The target is precorrin-2 C20-methyltransferase/cobalt-factor II C20-methyltransferase from Hyphomicrobiales.

Target sequence: MSDQKAKLVGVGIGPGDPELITVKGVKAIQSADVIVYHETDSHNSNALKIASRWISPSAILQPLTYPVTIQSDSNSDDYKEKLNDFYKKSEQLIETFLKNGKIVVVLAEGDPLFYSSFMYIYDRLGKSYKTEIIAGISSVFGAASVLQVPLCYRNQSFTVLSGVLEKQQLIERLKNGDAFAILKVGRNVEKIRQALAETGLIERALYIERATMENQKIIPLKEVDSEQAPYFSLILIPGQSHQKKG

Starting minibinder: MLREFIRRFYEIVKKKSSEVSESDIENAEYVSEKLNDNPDDLDDLAFLYFIIRMFLQRHKEKLTDEEREFLEEFKEYLKEKILELRRKEER

Backbone model:
């Protein structure tokens, strides 16, 4: 029997299309003893759906179930405490496998270091165990590819913003850059439209839901219904080329 | 074969609808439609395999002995079909 040492592997699985996972990511998933993935409290996991083709049927599956999927004020002290407890319990579950010498792959939608729960697992375990991190294609880049738009030309800046920011914060950030991605749109869409109008960017803005997935949807931003928009929709404001006339 | 297994699984999920998650119902409907169109789609077969495996894990105490035996049989059928299809891809 080999003296294989424990290893924590964060694997970016891309923005939705299973074919956008990296070759290195596929190899890591296929070699895993344990596959860790995040799911909602109703047991829905995009990560499992995206990666299933590559997971060995004999691998151990370890879901990490969020305690609350809905509505709570994300800035409340109660919500923050529940999330901290969740990450602590998640670390303990993963560490049990690592202490038993297992290769543990944690699936990360998009990239493991870009707005990913893997960051919190890494913060707690990365110094204690051998760790590898495999990059993935962010939903921002997936969206740009599907919409077929360049993001930045030459020295233009690119800024990623959360749609949950207050309107005035959005306006201030939108005034100080060239190109933008706005994440977590969902029911924030009306506030975001107002900020884009006030900064003169609304005609440049492109809206997409679930980029690269089967249920992808591209519609004009003005037609988006805030009650129907999924939380993980995305708005791109591409940089402009001075060489394009028409 | 696969269609009959899926039909029987969907019946079990529907029968337990007050006791299973919304995701269990949605997943059963999704794979039923997808695999009817392409029964050898490796993405959908692999996802179905893990849906069945997790359904068994979460609901074992709420299933009859007959339902558990069926789902274990279905799980093994899917595992063998997935491994066979993977071998064909490697050629």

All structures and binding outcomes here come from computation, not measurement.

The first mutant is F47I+F50Y+M54R+L83F. In the starting design, binder Phe47 rests on target Leu48 and Lys49, and Phe50 lies among target Leu48, Ser52, Ile55, Pro57 and Leu61. Binder Met54 covers target Leu61 and Pro63, while Leu83 has no lasting contact. The combination is predicted to diminish binding sharply, and it yields no reliable pose. Removing a ring and bringing a hydroxyl and a charge onto a largely nonpolar surface could each contribute.

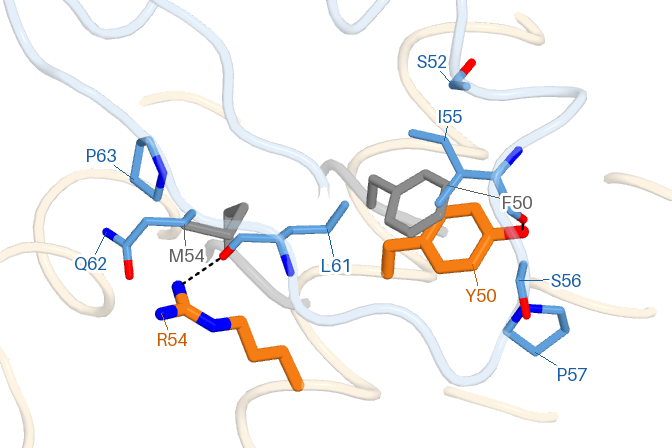
F50Y and M54R near target Ile55, Pro57, Leu61 and Pro63, with old side chains gray, new ones orange and target residues blue. Only one of the repeated predictions is pictured each time, with dashes for its possible hydrogen bonds; the discussion ignores those that don't recur across predictions.

Next comes F47Y+I51L+R58Y, again varying the ring on target Leu48 and Lys49. Binder Ile51 has no steady partner, and Arg58 leans on target His43. This mutant is predicted to boost binding and becomes the parent, the design on which further changes are made. Tyr47 keeps the same contacts, Leu51 gains none, and Tyr58 adds a hydrogen bond to target Glu39 while staying against His43. Binder Ser23 also moves its hydrogen bond from the target's His43 backbone to Ser42. Tyrosine's pairing of a flat ring with a hydroxyl plausibly suits its two partners, but no change is tested alone.

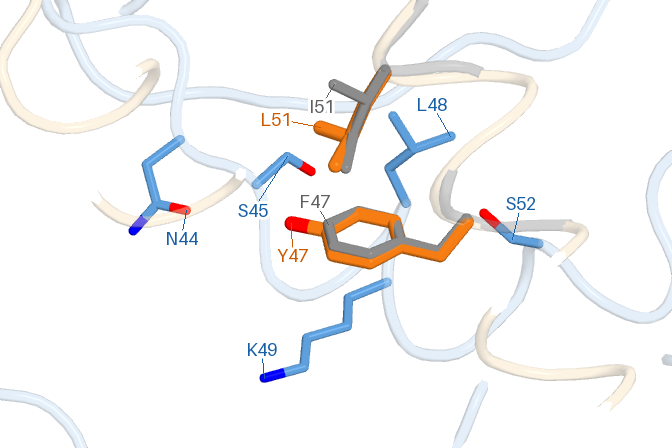
F47Y and I51L near target Leu48, Lys49 and Ser52.

In L42A+R53A+R86F+E89R, note that both chains have an Arg53. The target's packs against binder Leu42 and forms a salt bridge with binder Glu89, while the binder's hydrogen-bonds to the target backbone at Pro57 and Ala59. Binder Arg86 bonds to the backbone of target Arg53 and Ile55. Binding is predicted to diminish greatly, with no dependable placement of the binder. Alanine and phenylalanine side chains cannot donate those hydrogen bonds, and an arginine at 89 probably repels the former salt-bridge partner.

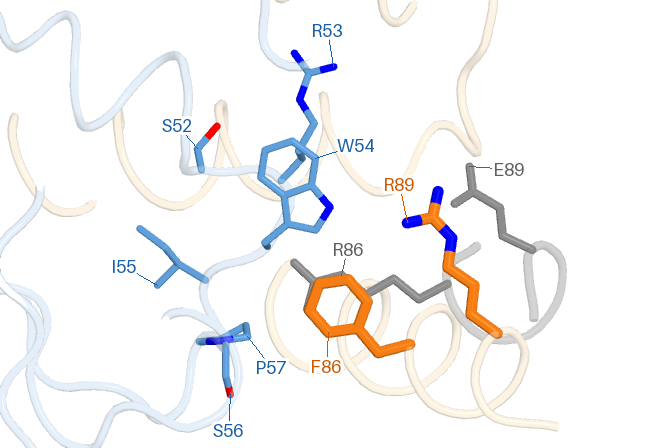
R86F and E89R beside target Arg53 and Ile55.

K15R+Y47R+R53K+R86Q alters the binder's ring on target Leu48 and Lys49, the same two backbone-binding arginines, and Lys15, which makes no regular contact. The mutant is predicted to diminish binding severely and finds no convincing pose. Lysine and glutamine can still donate hydrogen bonds, so suspicion falls mainly on Y47R, which trades a ring for a positive charge beside target Lys49.

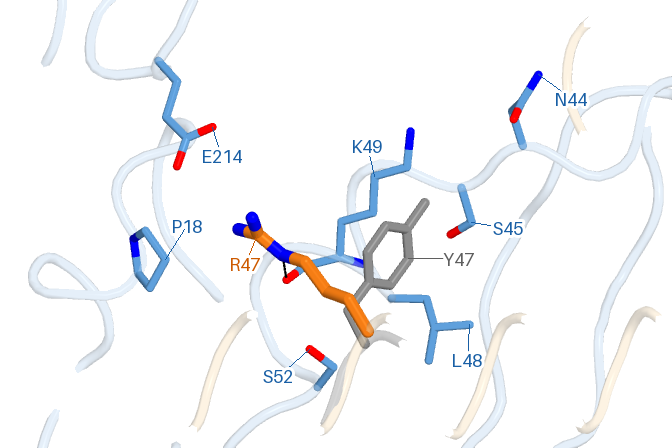
Y47R near target Leu48 and Lys49.

M1G+S23G+D43S+Y47F restores the binder's original ring on target Leu48 and Lys49. In the parent, Met1 has no steady contact, Ser23 packs and hydrogen-bonds with target Ser42, and Asp43 forms a salt bridge with target Arg53. Together the changes are predicted to boost binding, making this the new parent. Binder Gly23 forms a backbone-to-backbone hydrogen bond with target Ser42, and binder Glu26 and Asn27 gain bonds to target Asn44. Binder Ser43 holds target Arg53 through a hydrogen bond, Phe47 keeps its packing, and Gly1 stays uninvolved. Losing the side chain at 23 may let the binder's second helix settle closer to the target loop.

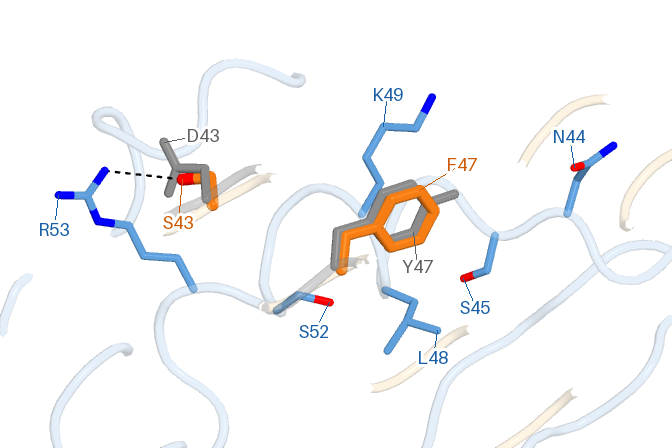
Y47F and D43S near target Leu48, Lys49 and Arg53.

H59Y+I82V+R86Q combines two binder residues without steady contacts, His59 and Ile82, with the arginine that bonds to the backbone of target Arg53 and Ile55. A boost in binding is predicted, and this mutant takes over as parent. Gln86 preserves the backbone bonds, Val82 and its neighbour Leu83 now pack on target Pro57, and Tyr59 grazes target His43. Binder Asp24 gains packing and a hydrogen bond with that histidine, while Glu26 loses its bond to target Asn44. Smaller side chains may seat the fourth helix more snugly over the proline. Since glutamine works at 86, it is unlikely to explain the loss seen alongside Y47R.

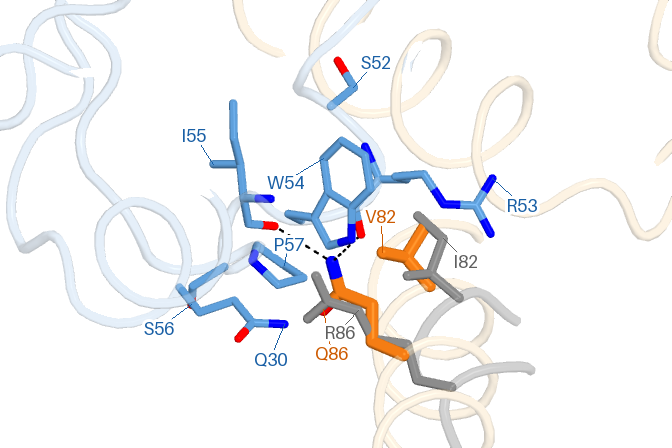
R86Q and I82V near target Arg53, Ile55 and Pro57.

With S21A+R53K+M54Q, three contacting binder residues change. Ser21 hydrogen-bonds to target His43 and the Ser42 backbone, Arg53 to the target backbone at Pro57 and Ala59, and Met54 covers target Leu61 and Pro63. Predicted binding is essentially unchanged, and the parent stays. Ala21 packs against both loop residues without hydrogen bonds, Lys53 keeps the backbone bonds, and Gln54 retains only Leu61. Lysine appears to be an adequate donor here, which further implicates Y47R in the earlier mutant containing R53K.

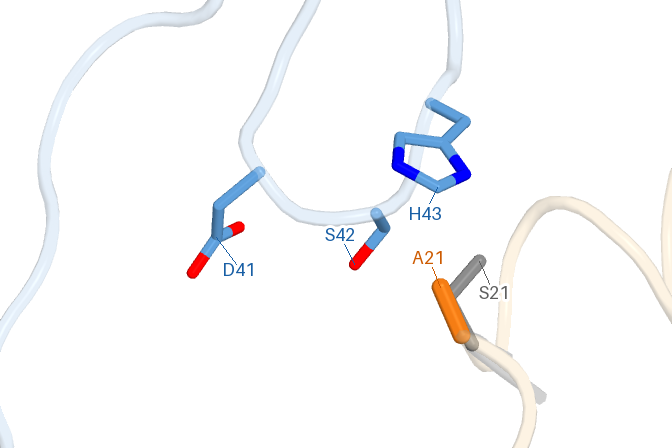
S21A beside target Asp41, Ser42 and His43.

Y49L+R53L+K79E centres on target Pro57. Binder Tyr49 packs on it and bonds to its backbone, Lys79 lies against it, and binder Arg53 bonds to the backbone there and at Ala59. These changes are predicted to diminish binding substantially. Leu49 keeps only the packing, Leu53 loses steady contact, and Glu79 just brushes the proline. Exposed backbone carbonyls need donors, which leucine cannot supply, so the missing hydrogen bonds are a likely cause.

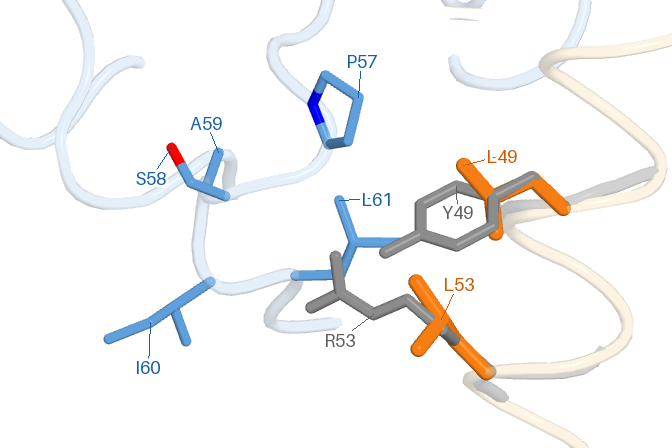
R53L and Y49L near target Pro57 and Ala59.

In the parent of A46Q+Y59H+V82I+E89R, binder Ala46 sits against target Ser52, Tyr59 skims target His43, Val82 touches target Pro57, and Glu89 pairs with target Arg53. The prediction is for greatly diminished binding, without a trustworthy pose. Histidine at 59 and isoleucine at 82 were both accommodated in earlier parents. Crowding by glutamine at 46 and charge reversal at 89 are therefore the stronger suspects.

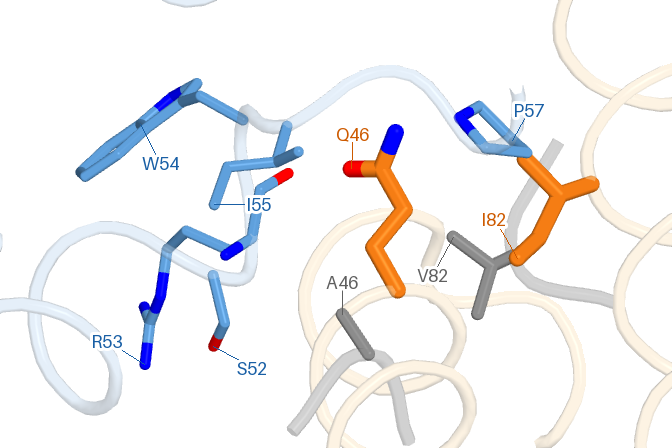
A46Q and V82I near target Ser52 and Pro57.

S21L+R53L+L83H+E89R replaces the binder's serine on target Ser42 and His43, its arginine on the target backbone at Pro57 and Ala59, its leucine on Pro57, and its glutamate opposite target Arg53. This set is predicted to diminish binding heavily, and no clear pose emerges. R53L and E89R have each appeared in other poor mutants, consistent with a need for a donor at 53 and with repulsion at 89, though neither is isolated.

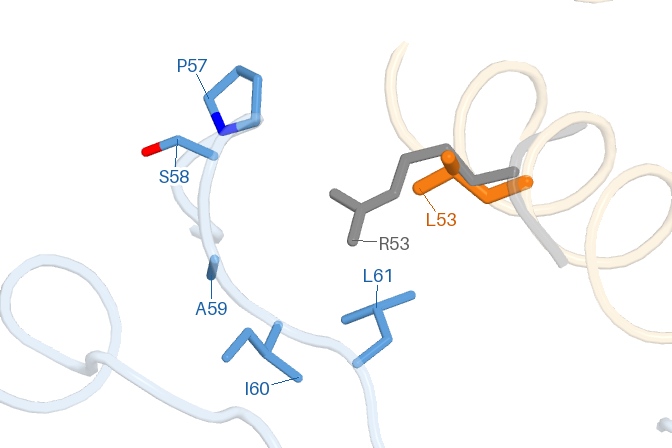
R53L near target Pro57 and Ala59, with the mutant laid onto the parent's pose.

E26D+A46V+F50R+E90Q involves two peripheral binder residues, Glu26 and Glu90, which lightly touch target Asn44 and Gln30 respectively. It also replaces Ala46, on target Ser52, and Phe50, in the patch around target Leu48, Ile55 and Leu61. Here binding is predicted to diminish drastically, leaving the binder's position uncertain. Burying an arginine among nonpolar side chains is probably costly, and branched valine may not fit where alanine does.

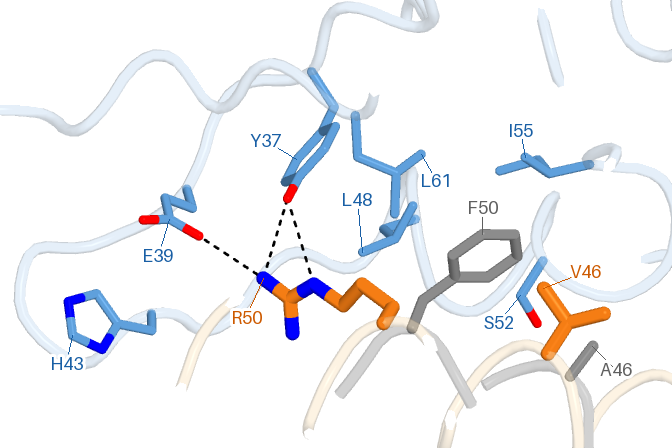
F50R and A46V near target Leu48, Ser52, Ile55 and Leu61.

S21Q+D24A+N27V+E90L mostly concerns the target loop from Ser42 to Asn44. Binder Ser21 hydrogen-bonds to target Ser42 and His43, Asp24 to His43, and Asn27 to Asn44, while Glu90 grazes target Gln30. The mutant is predicted to diminish binding. Gln21 only packs on target Ser42, and Ala24, Val27 and Leu90 make glancing contacts. Binder Gly23 loses its backbone bond too, although Tyr30 gains a hydrogen bond to target Lys49. Since alanine was tolerated at 21, the cost seems to come from undoing the loop's network more broadly.

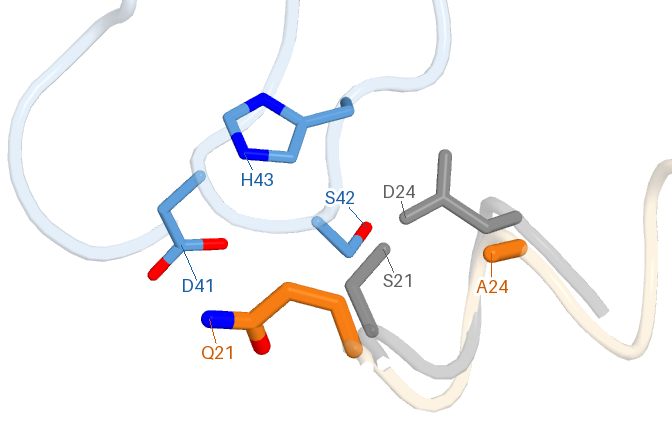
S21Q and D24A beside target Ser42 and His43.

S21D+L42Y+F50I changes the binder's serine on that loop, its leucine against target Arg53, and its ring among target Leu48, Ser52, Ile55, Pro57 and Leu61. Binding is predicted to diminish markedly. Asp21 makes only faint contact with target Asp41, Ser42 and His43, and Ile50 no longer reaches Pro57, though Tyr42 adds a bond to the backbone of target Arg53. The packing shifts as well: binder Ala46, Phe47 and Val82 lose target Ser52, Leu48 and Pro57 respectively, while Phe47 picks up Ser52 and binder Arg53 picks up Leu61. Isoleucine may fill the patch poorly, and aspartate may be repelled by target Asp41.

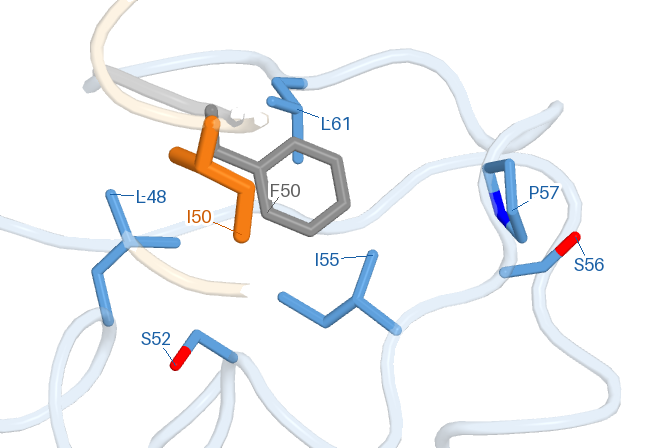
F50I near target Leu48, Ile55, Pro57 and Leu61.

For G23Y+L42W+Y58H+E89D, the original binder residues are Gly23, backbone-bonded to target Ser42; Leu42 and Glu89, both on target Arg53; and Tyr58, on target Glu39 and His43. The mutant is predicted to diminish binding by a wide margin and has no well-defined pose. Large rings at 23 and 42 could obstruct a close approach, while the shorter side chains at 58 and 89 may fall short of their partners.

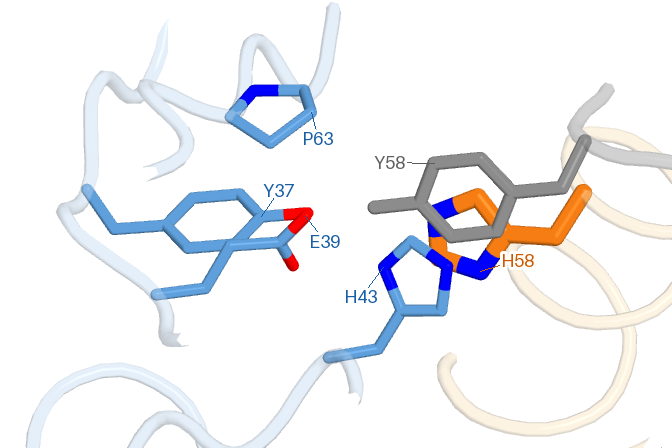
Y58H near target Glu39 and His43.

S21Q+G23Y+K79M+L83P alters two binder residues bonded to target Ser42 and two that pack on target Pro57. Strongly diminished binding is predicted, with no credible arrangement of the complex. Tyrosine again occupies a position where only glycine and serine have fared well, and proline at 83 is likely to distort the fourth helix.

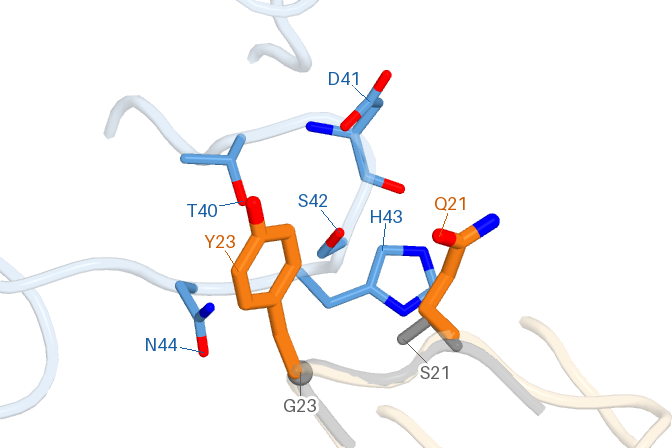
G23Y and S21Q near target Ser42 and His43, with the mutant laid onto the parent's pose.

In K34R+Y58R+E90A, binder Lys34 starts in a salt bridge with target Glu214, Tyr58 engages target Glu39 and His43, and Glu90 hardly meets target Gln30. The changes are predicted to leave binding about the same, so the parent is retained. Arg34 keeps the bridge, Arg58 forms one with Glu39 while resting on His43, and Ala90 loses contact. Binder Tyr30 gives up a hydrogen bond to target Glu214, and Phe50 slips off target Leu48. Either tyrosine or arginine seems able to serve at 58, which cautions against crediting R58Y alone for the earlier gain.

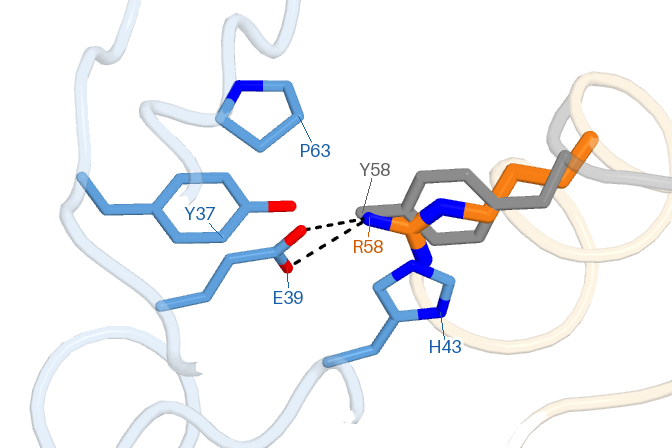
Y58R near target Glu39 and His43.

The best design is thus the parent carrying M1G+S23G+D43S+I51L+R58Y+H59Y+I82V+R86Q. It has a confidently modelled interface and is predicted to bind far better than the starting design.

Final sequence: GLREFIRRFYEIVKKKSSEVSEGDIENAEYVSEKLNDNPDDLSDLAFLYFLIRMFLQYYKEKLTDEEREFLEEFKEYLKEKVLELQRKEER

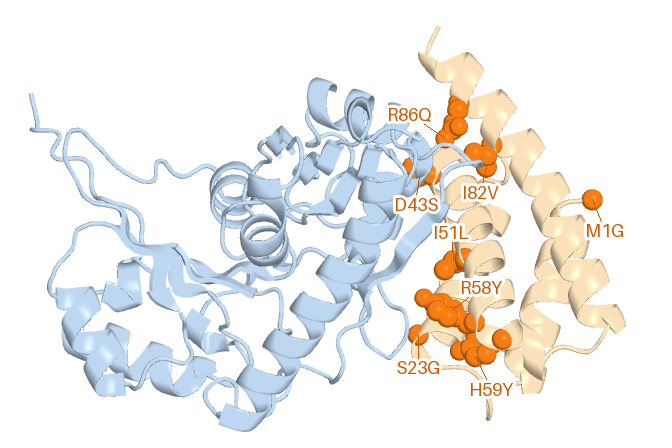
The final complex, with the target pale blue, the binder pale orange and side chains that differ from the start as orange spheres.

The predictions favor a binder that covers target Leu48, Ile55, Pro57 and Leu61 with phenylalanine at 50, flanked by an aromatic ring at 47 and a small alanine at 46. Around this core, they favor donors for the target's exposed backbone: tyrosine at 49, arginine or lysine at 53, and glutamine or arginine at 86, with Val82 and Leu83 packed on the target proline.

The target's Ser42 to Asn44 loop appears best matched by small binder residues at 21 and 23 and polar partners at 24 and 27. Target Arg53 suits binder Leu42, Ser43 and Glu89, target Glu214 a positive residue at 34, and target Glu39 a tyrosine or arginine at 58. Although every change was tested in combination, the predictions argue against positive charge at binder positions 47, 50 and 89, bulk at 23 and 46, nonpolar replacements for the backbone-binding donors, and proline within the fourth helix.